Mutations in a minibinder against a clostridial lipoyl-binding domain

A lysine in a short loop between two strands was the most distinctive residue of the site on the target, a lipoyl-binding domain-containing protein from Clostridia. Domains of this family typically carry their lipoyl cofactor on such a lysine.

Target sequence: MAEIITMPRLGSTMKEGTIIEWLKKEGDHIDEGEELFVVETSKLTNEVESEVEGFLLKILAEAADEDADETAAIPCQSPVCIIGEKDEDISDLLEQCK

Starting binder, 86 residues: SELYKLVKNFSPELKYVAYRTIRFLRKLAKEGVKDYETVILTSKTGKEIIEGIKNLSKEDKRKLYNVLKRFPEYTDKVDLEVLFNQ

Structure prediction before any mutation:
């Protein structure tokens, strides 16, 4: 069953983060513990690992452009991707993210 | 990305400096900046990067320099010593 993955709170004071790079592509298989993307927070850059196994079905929050600045930050708990079974129909989940 | 492969084992703080520095240098190269030294030394972002590099250990400075020199987008145009000899 597909799950909406959200921006994690990596520290107790973290309110948002900027995705600077996706380490996986739509269609990739993801093991539990595998790095999904690189997030930039206040003067630190780190990887976010998946807590679930599945396939990366949809990226909802694109990585910031190299030219993009401060406006790319994403609040914690905001949706960033959908992980589920291969080729799972996620139409209902996509409507939830609107 | 090629940058991530080079920095994946860096500390979170060094990764931050690496990503920020290469993003800035690539932006200057893409925009066709001709006087990189002046822009680096006078911009807010350039000054912050220089300060961040000054605060690095000698080992971390060496690691960062070795990564930055790998990217041809700007290495023919920018003397990286500008960032490290301040």
């Amino acid at each position: 069953m597909a799950e909406i993955i959200t921006m994690p709170r990596l520290g107790s004071t973290m309110k948002e983060g900027t995705i600077i790079e996706w380490l996986k592509k739509e269609g990739d298989h993801i093991d539990e513990g595998e790095e999904l993307f690189v997030v930039e927070t206040s003067k630190l850059t780190n990887e976010v690992e998946s807590e679930v196994e599945g396939f990366l079905l949809k990226i909802l929050a694109e990585a910031a452009d190299e030219d993009a600045d401060e406006t790319a930050a994403i609040p914690c708990q905001s949706p960033v991707c959908i992980i589920g079974e291969k080729d799972e129909d996620i139409s209902d989940l996509l409507e939830q993210c609107k | 990305s090629e940058l991530y492969k080079l920095v994946k084992n860096f500390s979170p703080e060094l990764k931050y400096v690496a990503y920020r520095t290469i993003r800035f240098l690539r932006k200057l190269a893409k925009e066709g900046v001709k006087d990189y030294e002046t822009v680096i030394l006078t911009s807010k972002t350039g000054k912050e990067i220089i300060e961040g590099i000054k605060n690095l250990s000698k080992e971390d400075k060496r690691k960062l320099y070795n990564v930055l020199k790998r990217f041809p987008e700007y290495t023919d145009k920018v003397d990286l010593e500008v960032l490290f000899n301040q």

Beside that lysine, K43, the target presented L44 and T45, nonpolar strand residues (I20, L23, V38), several glutamates and an acidic loop spanning D65 to D69. The binder faced this surface mainly with its second helix. All structures and binding effects were computed by structure prediction, and none was measured. Each variant was built on the running best, initially the starting binder, and compared with it. Mutations always refer to binder residues.

Variant 1. Y19->N was predicted to weaken binding. The tyrosine had rested against target I20 and T45 and hydrogen-bonded to E21, whereas asparagine reached only I20. Binder Y4 also switched its hydrogen bond from target E47 to E35. The small amide was probably too short to span the surface the ring had covered.

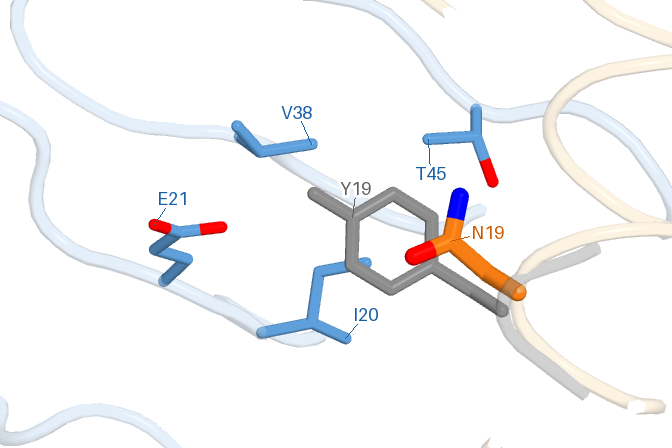
Y19->N near target I20, E21, V38 and T45, with the old side chain gray, the new one orange and target residues blue. The close-ups each come from a single predicted structure, whose polar contacts are dashed; the description keeps to bonds found in a majority of the models.

Variant 2. R26->P was predicted to be tolerated, with no clear gain. The salt bridge to target E66 disappeared, and binder R23 traded its bridge to E40 for hydrogen bonds to the backbone of I20 and A64. Binder Y19 gained contact with target V38. These gains may have offset the losses, although proline generally strains a helix. The mutation was not kept.

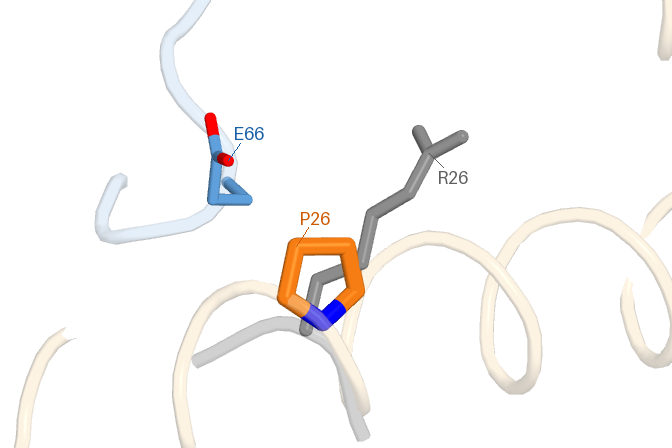
R26->P near target E66.

Variant 3. With Y4->H, the modelled interface improved. Histidine preserved the tyrosine's contact with target L23 and its hydrogen bond to E47. It no longer touched V38, which binder Y19 now reached, so the smaller ring may have let the neighboring helix settle closer. This became the running best.

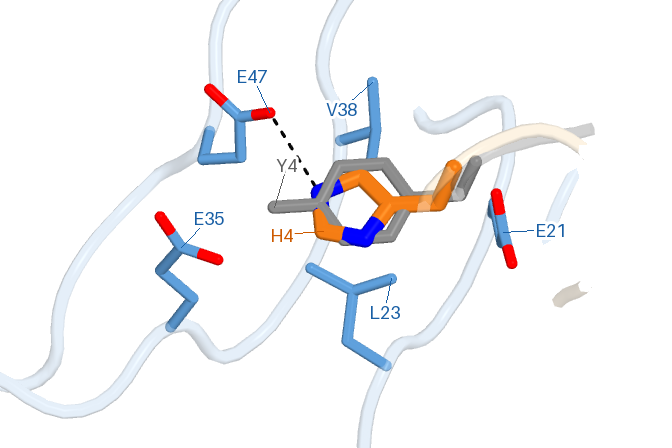
Y4->H near target E21, L23, E35, V38 and E47.

Variant 4. K8->L/P12->V was predicted to be severely damaging, and the binder could not be placed reliably. K8 had formed a salt bridge with target E35. P12 had lain against L44 and N46, with a hydrogen bond between its backbone and that of target T45. Loss of the charge pair, a change in local backbone shape, or both could have been responsible.

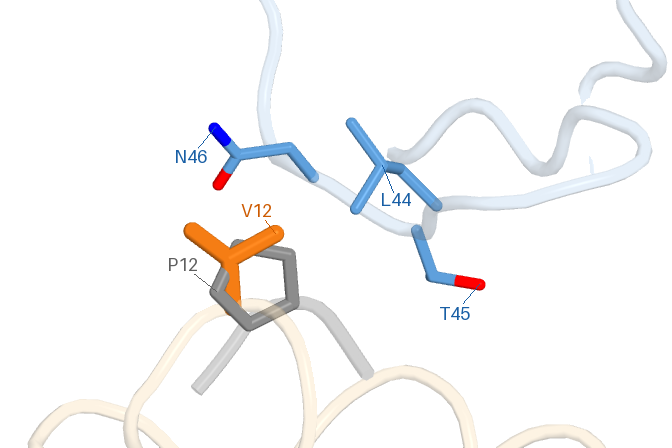
P12->V near target L44, T45 and N46.

Variant 5. R23->I was predicted to bind far more weakly and yielded no dependable complex. In the running best, the arginine had hydrogen-bonded to the backbone of target D65 and leaned on E66. Isoleucine offers no charge or side-chain hydrogen-bond donor, which plausibly made it a poor partner for the acidic loop.

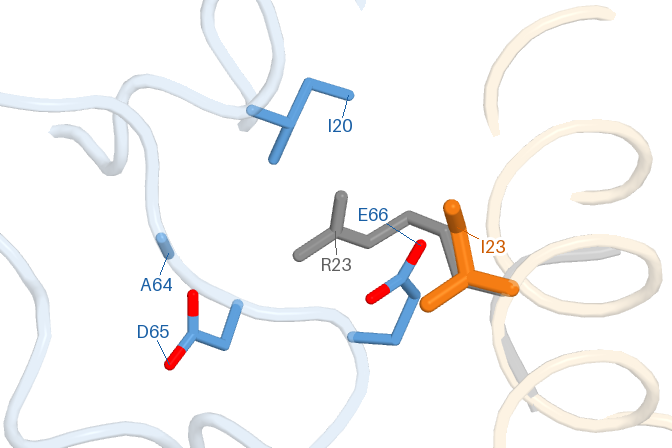
R23->I, laid onto the earlier design's pose, near target I20, A64, D65 and E66.

Variant 6. The modelled interface deteriorated with K8->L/E13->Q. Leucine only grazed target E35 and E47, while glutamine touched L44 as the glutamate had. The missing salt bridge from binder K8 to E35 was the likelier cause, though it was not isolated. Because the complex survived K8->L here, P12->V probably contributed to the collapse of variant 4.

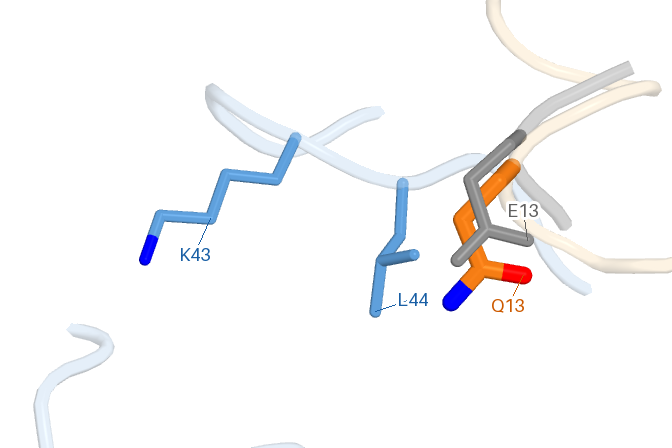
E13->Q near target K43 and L44.

Variant 7. Y16->M/V39->I was predicted to weaken binding. Methionine kept the tyrosine's contacts with target K43 and L44 but not with E40, and binder E13 and K27 drew away from L44 and D67, respectively. Position 39 had no consistent target contact in either form. A flexible chain may have covered the lysine loop less well than a ring, but an indirect effect of V39->I could not be excluded.

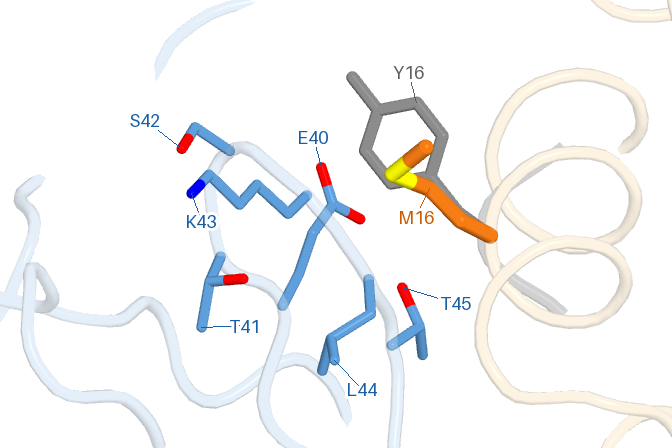
Y16->M near target residues E40 through T45.

Variant 8. K63->L left predicted binding essentially unchanged. Neither side chain, located on the binder's fifth helix, engaged the target, which was consistent with the neutral result. The lysine was retained.

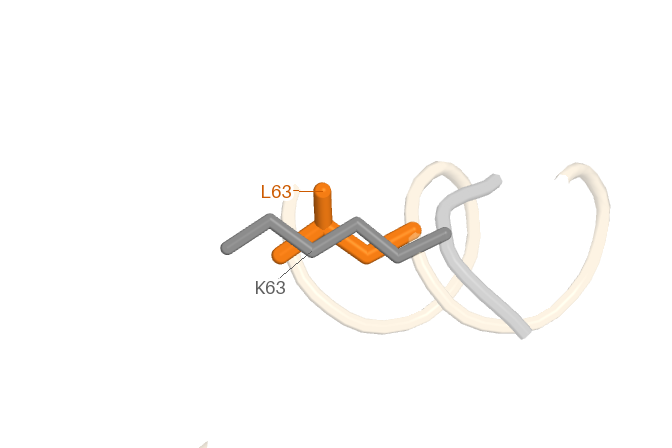
K63->L, with no target residue close enough to be drawn.

Variant 9. Y19->L was predicted to be highly damaging, leaving the binding orientation uncertain. The tyrosine had covered target I20, V38 and T45 while hydrogen-bonding to E21, a bond leucine cannot make. Together with variant 1, this suggested that neither polarity nor hydrophobicity alone could replace a long ring with a hydroxyl tip.

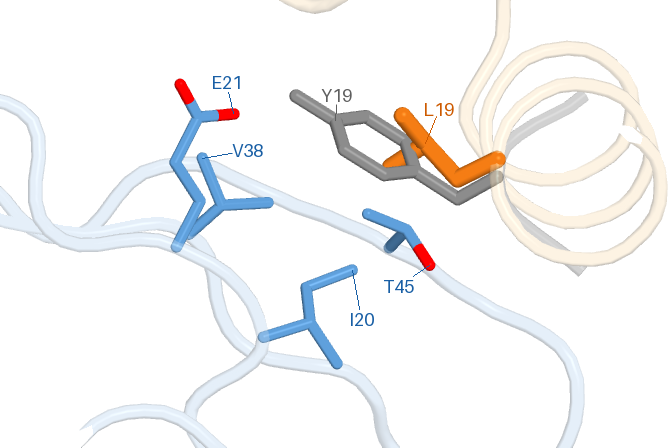
Y19->L, laid onto the earlier design's pose, near target I20, E21, V38 and T45.

Variant 10. The modelled interface deteriorated sharply with Y16->S. Serine touched target L44 and hydrogen-bonded to T45, but lost the tyrosine's contacts with E40 and K43. Binder P12 also lost its backbone bond to target T45 and its contact with N46. New polar links, including a salt bridge from binder R20 to target E40, apparently could not make up for the missing bulk.

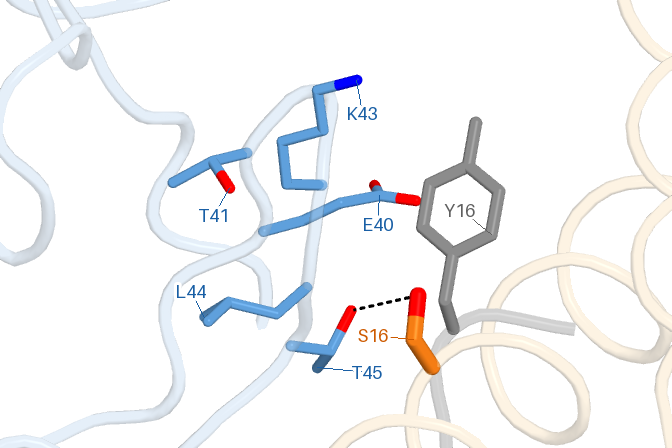
Y16->S near target E40, T41, K43, L44 and T45.

Variant 11. R23->Y was predicted to weaken binding greatly, and no trustworthy arrangement of the complex emerged. Tyrosine is large and can donate a hydrogen bond, yet it did not substitute for the arginine at target D65 and E66. With variant 5, this pointed to a need for positive charge or flexible reach.

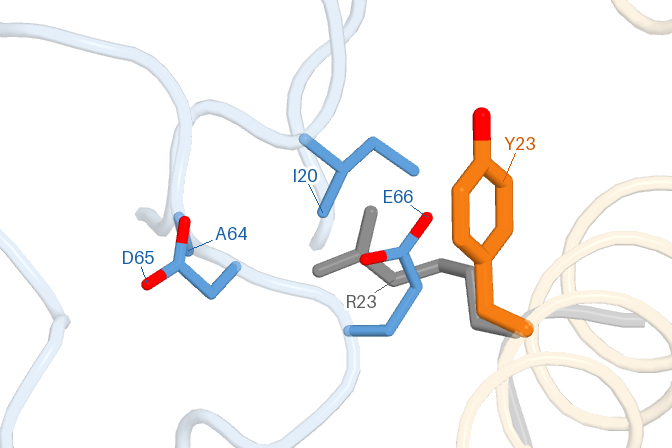
R23->Y, laid onto the earlier design's pose, near target I20, A64, D65 and E66.

Variant 12. S1->I was predicted to bind more weakly. The terminal serine had hydrogen-bonded to target E21 through both backbone and side chain, whereas isoleucine made no lasting contact. Binder H4 also lost its hydrogen bond to target E47, suggesting that the serine helped hold the start of the first helix in place.

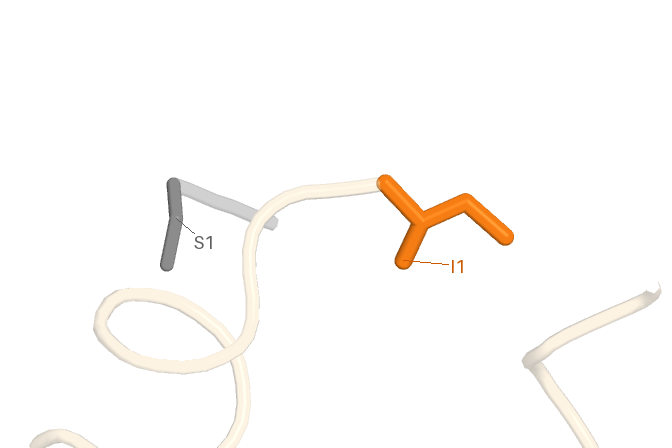
S1->I, with the old binder laid onto the new pose and no target residue close enough to be drawn.

Variant 13. K27->Y was predicted to be advantageous. The lysine had touched target D67 without forming a salt bridge, and the tyrosine lay against D69 instead. Binder K30 gained a hydrogen bond to the backbone of D67, R26 added packing against E66, and R23 shifted from E66 to A68. The ring seemed to seat the acidic loop better despite removing a positive charge. This became the running best.

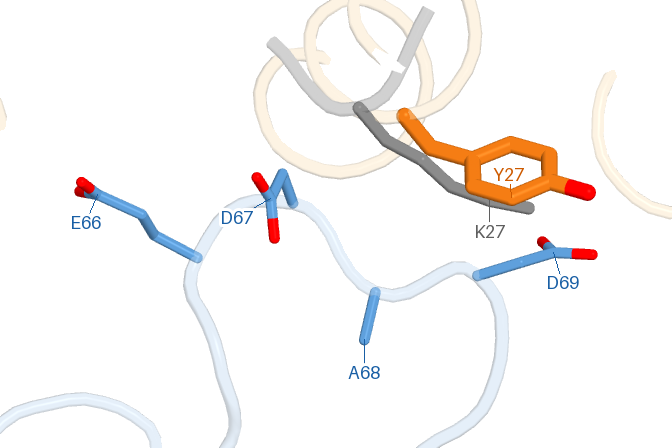
K27->Y near target E66, D67, A68 and D69.

Variant 14. E13->S/R20->E was predicted to be strongly damaging. Serine kept little of the glutamate's contact with target L44. Binder R20 had only brushed target D69, but its replacement put a negative charge near E40. Binder P12, Y19 and R23 also lost contacts, although R23 gained a salt bridge to E40. Repulsion was a plausible cause, but the two mutations were not separated.

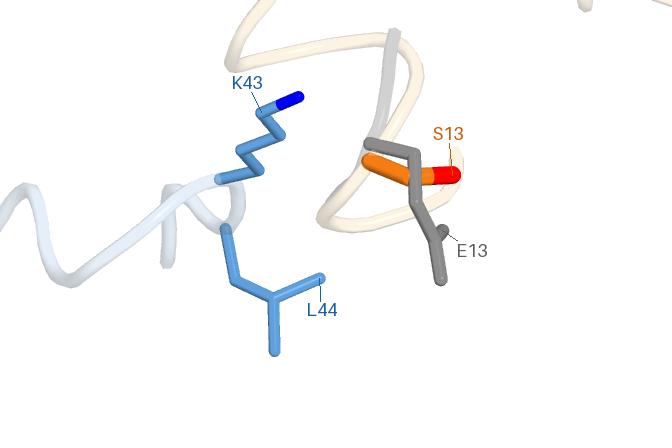
E13->S near target K43 and L44.

Variant 15. Y16->H was predicted to weaken binding. Histidine kept the contacts with target E40, K43 and L44 and added hydrogen bonds to T45 and the backbone of S42. Farther away, binder K30 lost its bond to the backbone of target D67. The richer local contacts did not explain the result, though the smaller, more polar ring may have buried less nonpolar surface.

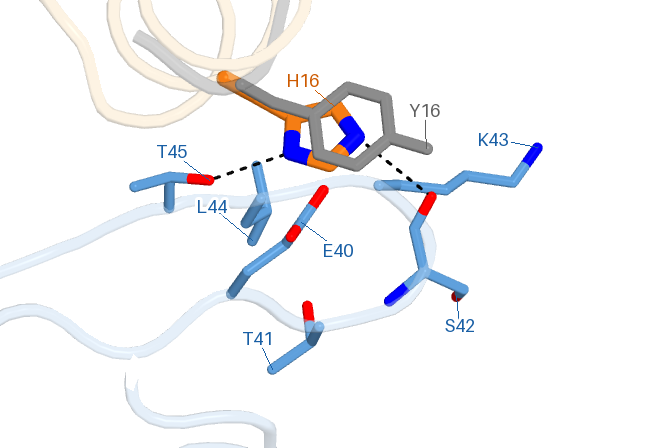
Y16->H near target residues E40 through T45.

Variant 16. With R23->I/R26->H, the modelled interface deteriorated markedly. Isoleucine touched target E66 but lost the arginine's hold on D65, A68 and T71, and histidine lost the salt bridge to E66. Binder Y27 and K30 moved toward E66, giving up their contact with D69 and backbone bond to D67, respectively. Variants 2 and 5 made R23->I the likelier main cause.

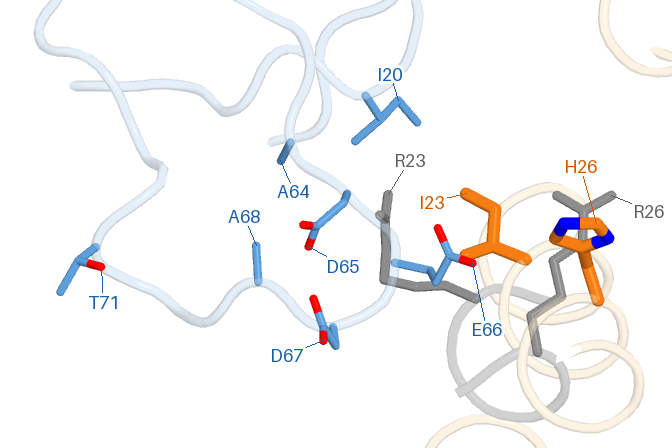
R23->I/R26->H near target I20, A64, D65, E66, D67, A68 and T71.

Variant 17. R20->N was predicted to bind more weakly. Asparagine gained a hydrogen bond to target E40, while binder K30 lost its bond to the backbone of D67. Although the arginine had scarcely reached target D69, its charge may have been useful between these acidic residues, an inference also consistent with variant 14.

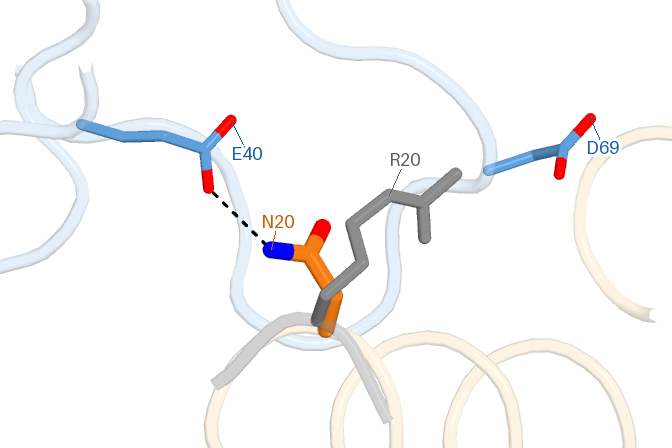
R20->N near target E40 and D69.

Variant 18. Y16->W/R26->K was predicted to strengthen binding. Tryptophan stayed against target K43 and L44, left E40 and hydrogen-bonded to the backbone of T41. Lysine preserved the arginine's contacts with E66 and D67, including the salt bridge to E66. Binder K15 gained a hydrogen bond to target N46, and R23 exchanged its bond to D65 for a bridge to E40. The larger ring was an appealing explanation, but neither mutation was tested alone. Both entered the running best.

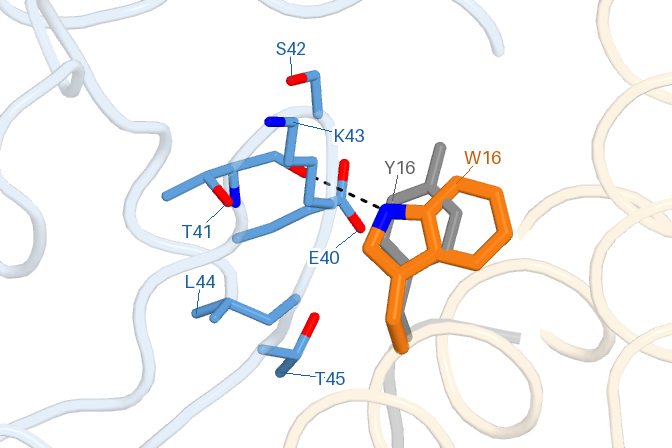
Y16->W near target residues E40 through T45.

Variant 19. F24->S/K26->R was predicted to be damaging. Arginine reproduced the lysine's contacts with target E66 and D67, but serine lost the phenylalanine's contact with D69. Binder R20 also lost its salt bridge and hydrogen bond to D69, and R23 its bond to the backbone of target A68. The ring may have supported this loop, although the return to arginine could also have contributed. Neither mutation was kept.

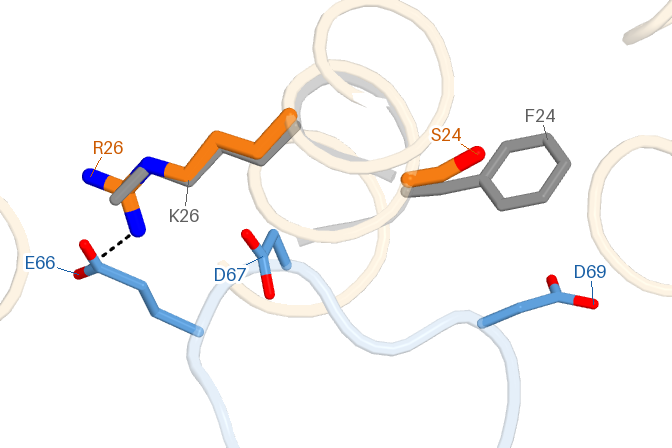
F24->S/K26->R near target E66, D67 and D69.

The best design overall was variant 18, carrying Y4->H/Y16->W/R26->K/K27->Y. It was predicted to bind much more tightly than the starting binder, and its interface was modelled with confidence.

Final sequence: SELHKLVKNFSPELKWVAYRTIRFLKYLAKEGVKDYETVILTSKTGKEIIEGIKNLSKEDKRKLYNVLKRFPEYTDKVDLEVLFNQ

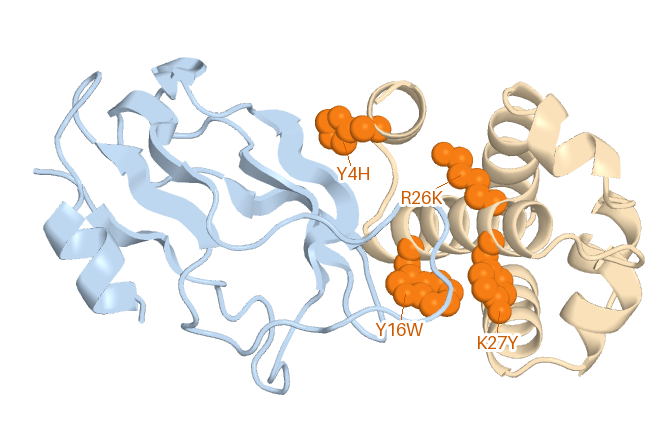
The final complex, with the target pale blue, the binder pale orange and side chains that differ from the start as orange spheres.

The predictions favored a binder that covered the target's exposed side chains with rings and met its acidic residues with long, positive ones. The interface depended most clearly on binder positions 16, 19 and 23. These favored, respectively, a large aromatic against target K43 and L44, a tyrosine spanning I20, V38 and T45 with its hydroxyl at E21, and an arginine reaching the acidic loop. Along that loop, the best model had binder R20 paired with target D69, aromatics at 24 and 27, and lysines at 26 and 30, though position 26 appeared permissive. At the other end, it had binder S1 at target E21, H4 and K15 at E47, K8 at E35, and P12 beside L44 and N46. The predictions argued against smaller side chains at 16 or 19, uncharged ones at 20 or 23, a hydrophobic first residue and, less certainly, a negative charge near target E40. Added hydrogen bonds did not by themselves ensure tighter predicted binding.